# Redesigning a minibinder for an Actinomycetes short subunit dehydrogenase

Target sequence: MPRRILVVGATRVLRPAVLRLADDGWRVVAVARTGDELERLADERRGSIAPLAADRTRTKELRARLTSAGTLDAALVYAPGAPAALLAVLRRAVSGPVVQLLTSAAAAPDGLMPAAPAQPWHQVVLGWRDGRWHTPEEVSAAALTALAEERDVVLGAVRPWAERPQ

Starting binder: MKFRVRFPPDMSPESARVLLLLRAQRFFAENRSIEAAIEVLRYMRENGFSADDVRRVLRIFERQ

Predicted starting complex, target first:
Amino acid sequence: MPRRILVVGATRVLRPAVLRLADDGWRVVAVARTGDELERLADERRGSIAPLAADRTRTKELRARLTSAGTLDAALVYAPGAPAALLAVLRRAVSGPVVQLLTSAAAAPDGLMPAAPAQPWHQVVLGWRDGRWHTPEEVSAAALTALAEERDVVLGAVRPWAERPQ
Amino acid sequence: MKFRVRFPPDMSPESARVLLLLRAQRFFAENRSIEAAIEVLRYMRENGFSADDVRRVLRIFERQ
């Protein structure tokens, strides 16, 4: 009776989350643009991770692929620059909670926060620590915490803005 | 309708501001009414948020 989880942006900062979810008994649908990295990830837990190579900015293409993927009980999404239409497709495809990672640009002093789709939808703003960006392990842990606890997260610092790493 | 934010005890004031904005955005998405905006602004006043913070929240409300 394994639950199925969609992970968009699966080969970078969420790669550790994919492996942890697979080890915890989830069936992972892992989406990334680069097929080679995605296949290598799937091979590490063969049978638990289903690769889905797709351009996450192409909403119609992703929708078609997700329709054939079956039920999705949750999602982790790292898709900077994704249009609102893509987020709406993800909301409709996923029956349970979605955790969306936002770059620190979402916390810019003069900017607007991105609109969130319908609940349950939780956002993790990726800040910095001691002048550096977080590791994939740290980012993945924050995403999994947001998923398990069903809450928004600000990871690390987002101020002073002048200290934001390059 | 009631707006509140649970801040982790070790969260910096600056990070708390960003969390507030995320929570306000969600609250407005779920409660598209002037009453929701008034409730969030009341919460912000009670918790010492600045006029600049209020301006940012109102822009979020207008976007809804």

Every structure and ranking here is computed; nothing has been measured in an assay.

## Along the binder's first helix

The first variant changes serine 15 to glutamine and glutamine 25 to arginine, and it ranks better than the starting design. Ser15 rests against the target's Val154 and hydrogen bonds to its backbone at Gly156. The longer Gln15 keeps these contacts and also bonds to the backbone of Val154. The pose shifts, and Arg25 finds no steady partner where Gln25 touched the target's Met113, Pro114 and Ala115. The added hydrogen bond may help, though neither replacement is tested alone. Both enter the parent sequence, on which the next variant builds.

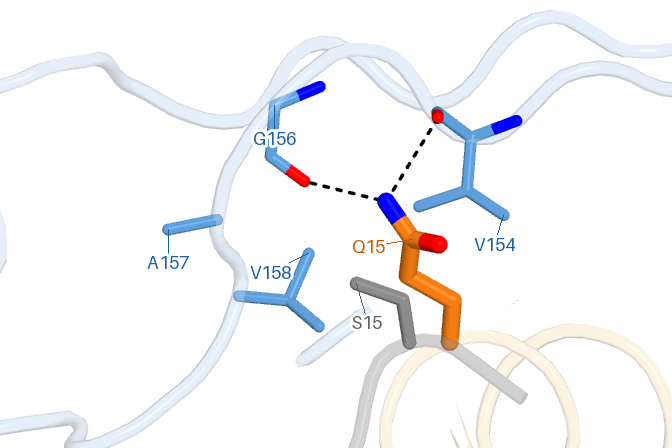
Serine 15 to glutamine near the target's Val154 and Gly156, with the old side chain gray, the new one orange and target residues blue. Throughout, dashed lines are the polar contacts of just the one model drawn; only those that persist from model to model count as bonds in the text.

Changing glutamate 14 to arginine and leucine 22 to isoleucine ranks far worse than the parent sequence, with no reliable pose. Glu14 lies against the target's Arg159, and Leu22 against its Leu102. An arginine at 14 would put like charges together, a plausible cause, but both replacements are dropped.

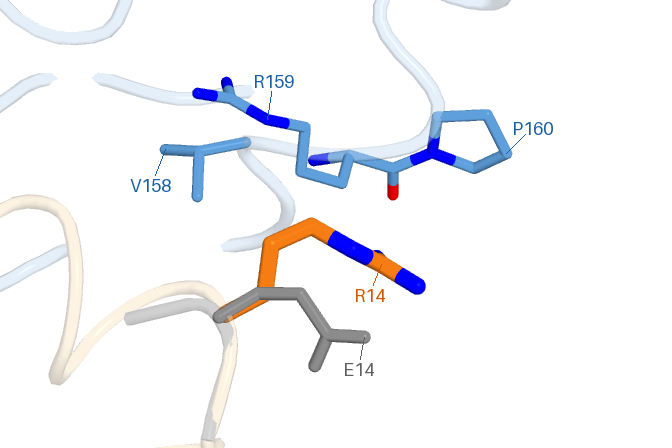
Glutamate 14 to arginine, laid onto the parent's pose, near the target's Val158 and Arg159.

With leucine 19 to tyrosine, the design ranks better. Leu19 touches only the target's Asp152, while the broad ring also covers Val154. The binder resettles, bringing its Leu21 and Leu22 onto the target's Met113 and giving up the salt bridge from its Arg23 to Asp152. Wider coverage of this strand probably outweighs that loss, and Tyr19 joins the parent sequence.

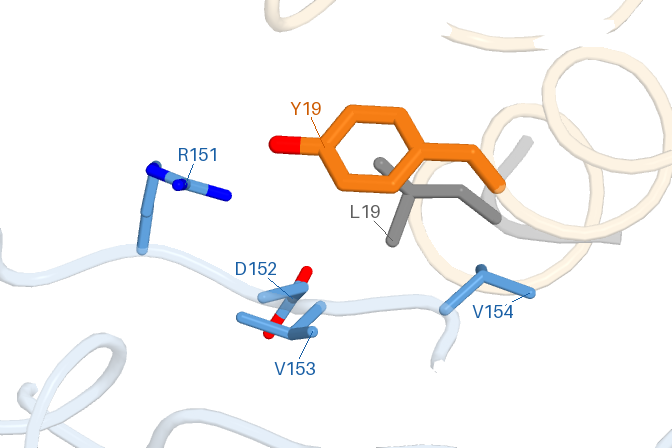
Leucine 19 to tyrosine beside the target's Asp152 and Val154.

Next come tyrosine 19 to asparagine and arginine 25 to aspartate, which together rank far worse and leave the binder's placement uncertain. Asparagine is small and polar, a poor substitute for the ring on the target's Val154. Arg25 by now lies along the target's Met113 and Pro114, which a short aspartate may not reach. Neither is kept.

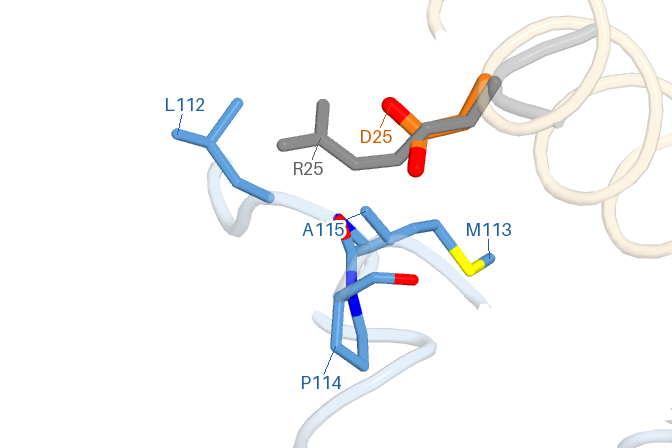
Arginine 25 to aspartate, overlaid on the parent's pose, by the target's Met113 and Pro114.

## Around the target's Pro109 and Arg159

On its own, arginine 56 to glutamate ranks far worse. In the binder's third helix, Arg56 sits close to the like charge of the target's Arg159, and Glu56 turns that into a salt bridge. The binder's Leu21 loses the target's Met113, but other polar contacts appear, so the contacts do not explain the fall. The parent sequence keeps Arg56.

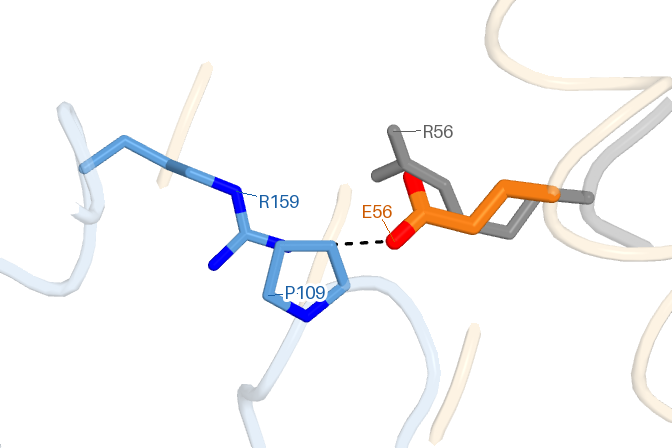
Arginine 56 to glutamate with the target's Pro109 and Arg159.

Proline 8 to tyrosine, paired with leucine 21 to tryptophan, ranks worse. In a binder loop, Tyr8 leans on the target's Arg151, which Pro8 only grazes. Trp21 leaves the target's Met113 for Ala107 and Pro109. As the pose moves, the binder's Val18 loses Ala107 and its Leu22 loses Val125 and Asp152. The large rings seem to gain contacts at the expense of central packing, and both are set aside.

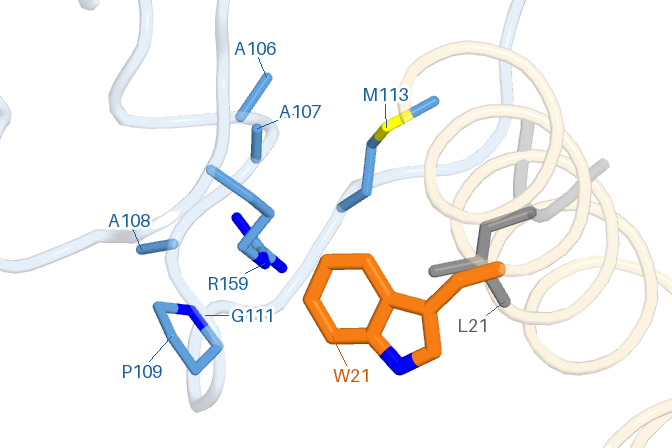
Leucine 21 to tryptophan among the target's Ala107, Pro109 and Met113.

## Facing the target's Met113 and Asp152

A variant with arginine 26 to glutamine and arginine 56 to phenylalanine ranks far worse, and no dependable complex emerges. Arg26 forms a salt bridge with the target's Asp152, bonds to its backbone at Trp121 and touches its Gln119. Neutral glutamine cannot supply that charge pair, though Phe56 may share the blame. Both arginines stay.

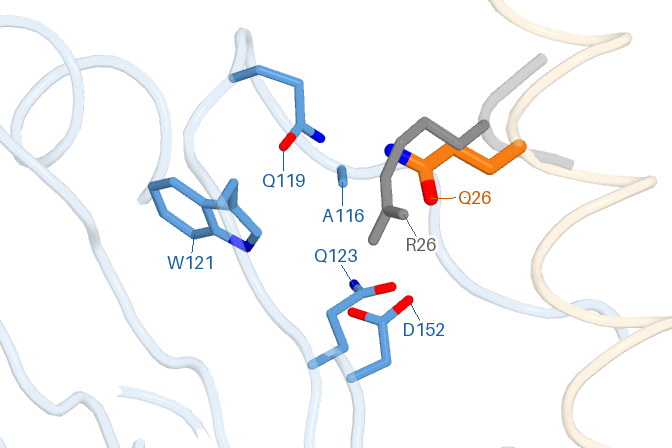
Arginine 26 to glutamine, placed on the parent's pose, near the target's Gln119, Trp121 and Asp152.

Methionine 11 to histidine plus arginine 25 to lysine also ranks far worse, again without a trustworthy pose. Met11 offers the target's Val154 a flexible, nonpolar surface that histidine may struggle to match. Lysine keeps the charge of Arg25 but lacks its flat guanidinium group, which may matter against the target's Met113 and Pro114. The parent sequence is unchanged.

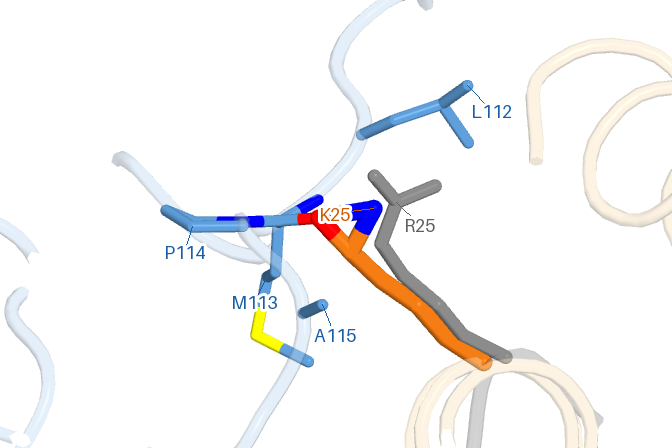
Arginine 25 to lysine beside the target's Met113 and Pro114.

Combining leucine 22 to isoleucine with isoleucine 60 to leucine ranks better. Ile22 has the same target partners as Leu22: Met113, Val125 and Asp152. Leu60 reaches Met113, whereas Ile60 makes no lasting contact. Moving the branch points may improve the fit around this methionine, and both replacements carry forward. Ile22 is evidently acceptable here, which casts more suspicion on Arg14 in the earlier pairing.

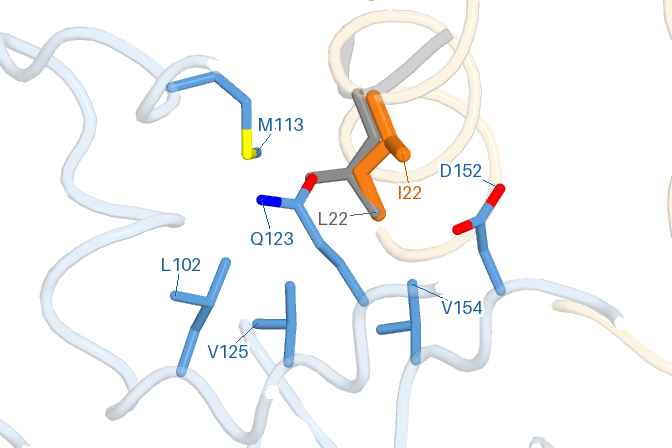
Leucine 22 to isoleucine among the target's Met113, Val125 and Asp152.

Trimming arginine 23 to alanine ranks far worse, and the pose becomes uncertain. Arg23 only brushes the target's Asp152, so its contacts do not account for such a drop. Its charge may still help near the aspartate, or it may steady the binder itself. Arg23 is retained.

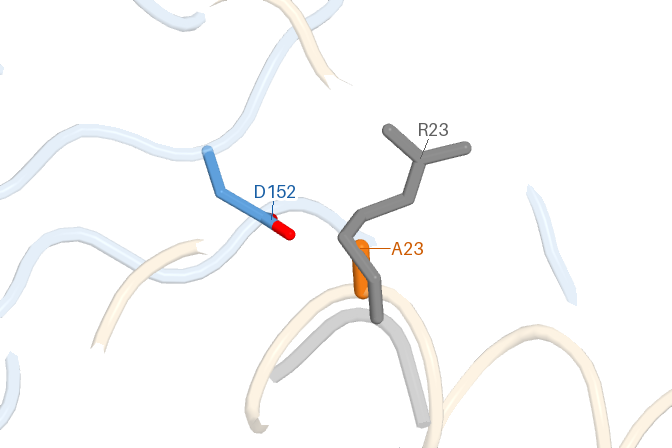
Arginine 23 to alanine near the target's Asp152.

## The binder's loop and the target's Arg151 to Val154

Together, proline 8 to glutamine and tyrosine 19 to leucine rank far worse. Gln8 hydrogen bonds to the target's backbone at Val154, and Leu19 still touches both Asp152 and Val154. However, the pose shifts, taking the binder's Val18 off the target's Val125 and Val154, and its Leu21 off Met113. The new polar contact apparently cannot make up for this packing, and the variant is discarded.

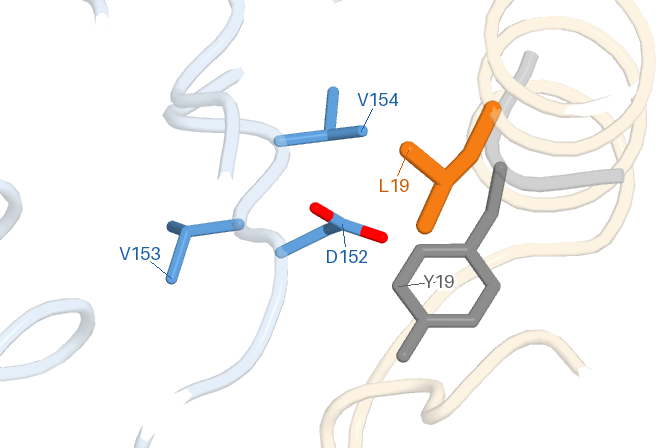
Tyrosine 19 to leucine against the target's Asp152 and Val154.

When proline 8 to glutamine accompanies phenylalanine 61 to tyrosine, the design again ranks far worse. Gln8 rests on the target's Arg151, and neither ring at 61 touches the target consistently. Once more, the binder's Val18 loses Val125 and its Leu21 loses Met113. The parent sequence keeps Phe61 and Pro8, whose rigidity may shape the loop, although proline is never replaced alone.

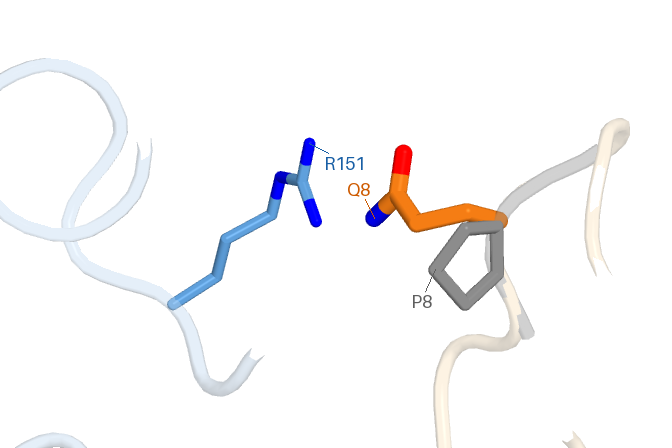
Proline 8 to glutamine next to the target's Arg151.

## Both helices and the target's loops

Glutamate 14 to glycine, combined with arginine 56 to glutamate, ranks far better. Gly14 scarcely meets the target's Arg159, which Glu14 rested against. Glu56 forms a salt bridge with that arginine and lies on the target's Pro109, while the binder's Arg59 takes over the backbone hydrogen bond to Pro109 from Arg56. Both replacements enter the parent sequence.

Why did Glu56 fare so differently before? Perhaps two glutamates crowd Arg159, and removing one lets the other pair well. But Ile22 and Leu60 have also arrived since then, so Gly14 cannot take sole credit.

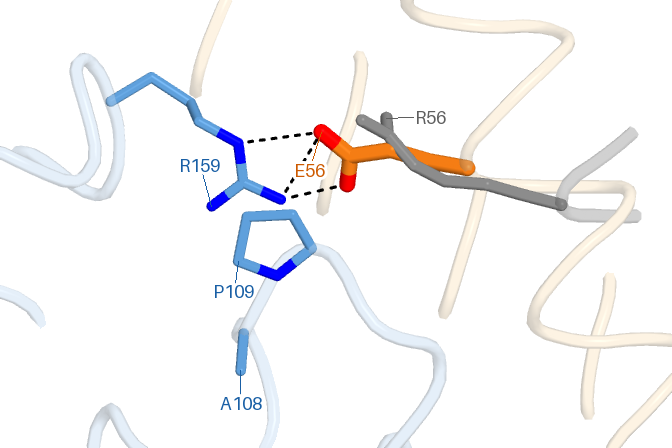
Arginine 56 to glutamate by the target's Ala108, Pro109 and Arg159.

Making both tyrosine 19 to leucine and arginine 25 to lysine ranks far worse. Leu19 holds the target's Asp152 but loses Val154. Lys25 preserves the packing and backbone hydrogen bond at the target's Met113, yet misses Pro114 and Ala115. The binder's Glu56 and Arg59 also let go of Pro109. Each new side chain covers less of the target, a likely cost, and neither is adopted.

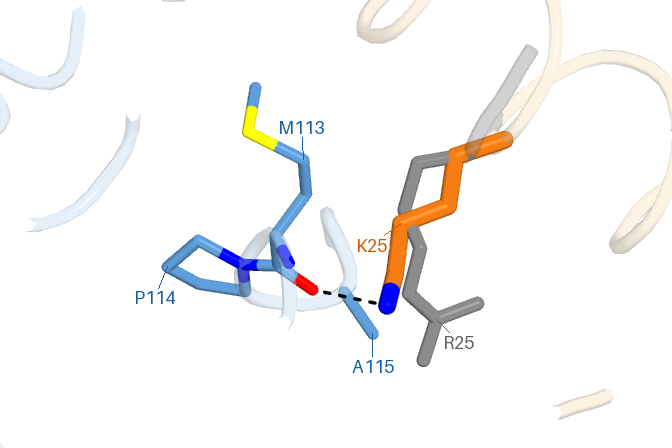
Arginine 25 to lysine along the target's Met113, Pro114 and Ala115.

The pairing of isoleucine 22 to methionine and arginine 59 to glutamate ranks worse. Met22 keeps the isoleucine's contacts and adds the target's Gln123. Glu59, however, loses the arginine's hydrogen bond to the target's Pro109 and its contact with Asp110. Glutamate cannot donate that bond and may be repelled by the aspartate. Ile22 and Arg59 remain.

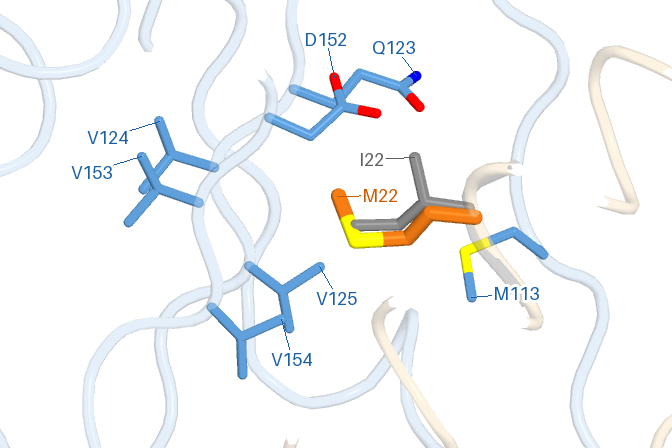
Isoleucine 22 to methionine among the target's Met113, Gln123, Val125 and Asp152.

With leucine 21 to isoleucine and glutamate 56 to phenylalanine, the variant ranks far worse. Ile21 sits more firmly on the target's Met113, but Phe56 cannot form the salt bridge to its Arg159 and hardly reaches Pro109. The binder's Arg59 and Leu60 lose contacts on the Pro109 loop too, suggesting that Glu56 helps position the third helix. The parent sequence stands.

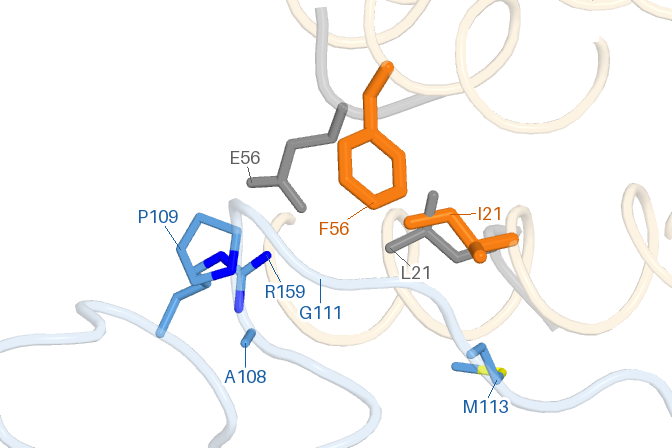
Glutamate 56 to phenylalanine and leucine 21 to isoleucine near the target's Pro109, Met113 and Arg159.

Shortening arginine 26 to serine and glutamate 56 to glycine ranks far worse. The salt bridges to the target's Asp152 and Arg159 both vanish: Ser26 just grazes its Gln119, and Gly56 has no steady partner. Glycine may also loosen the helix. The separate costs are unknown, and both replacements are rejected.

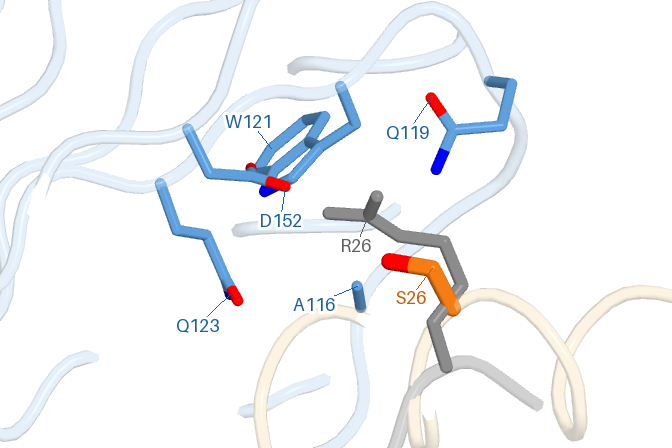
Arginine 26 to serine near the target's Gln119 and Asp152.

## What this target wants from a binder

The best design carries Gly14, Gln15, Tyr19, Ile22, Arg25, Glu56 and Leu60. It ranks far better than the start, with a confidently predicted interface.

Final binder: MKFRVRFPPDMSPGQARVYLLIRARRFFAENRSIEAAIEVLRYMRENGFSADDVREVLRLFERQ

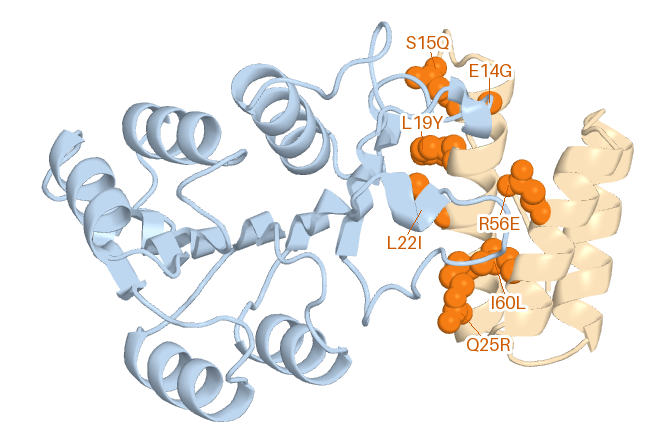
The final complex, with the target pale blue, the binder pale orange and side chains that differ from the start as orange spheres.

The predictions favor a largely nonpolar center. The binder's Met11, Val18 and Tyr19 cover the target's Val154, with Gln15 bonding to the backbone there. Branched hydrophobic side chains at binder positions 22 and 60 meet the target's Met113.

Around that center, they favor long, charged side chains. The binder's Arg26 pairs with the target's Asp152, while its Arg25, Arg59 and Arg63 bond to the backbone of the loop around the target's Met113. Glutamate at binder position 56 pairs with the target's Arg159, but ranks better only alongside Gly14, Ile22 and Leu60.

The predictions disfavor removing the binder's Arg23. Less certainly, since these replacements come in pairs, they argue against replacing its Pro8, shrinking Tyr19, Arg25 or Arg26, adding a large ring at 21 or 56, and placing a positive charge at 14 or a negative one at 59.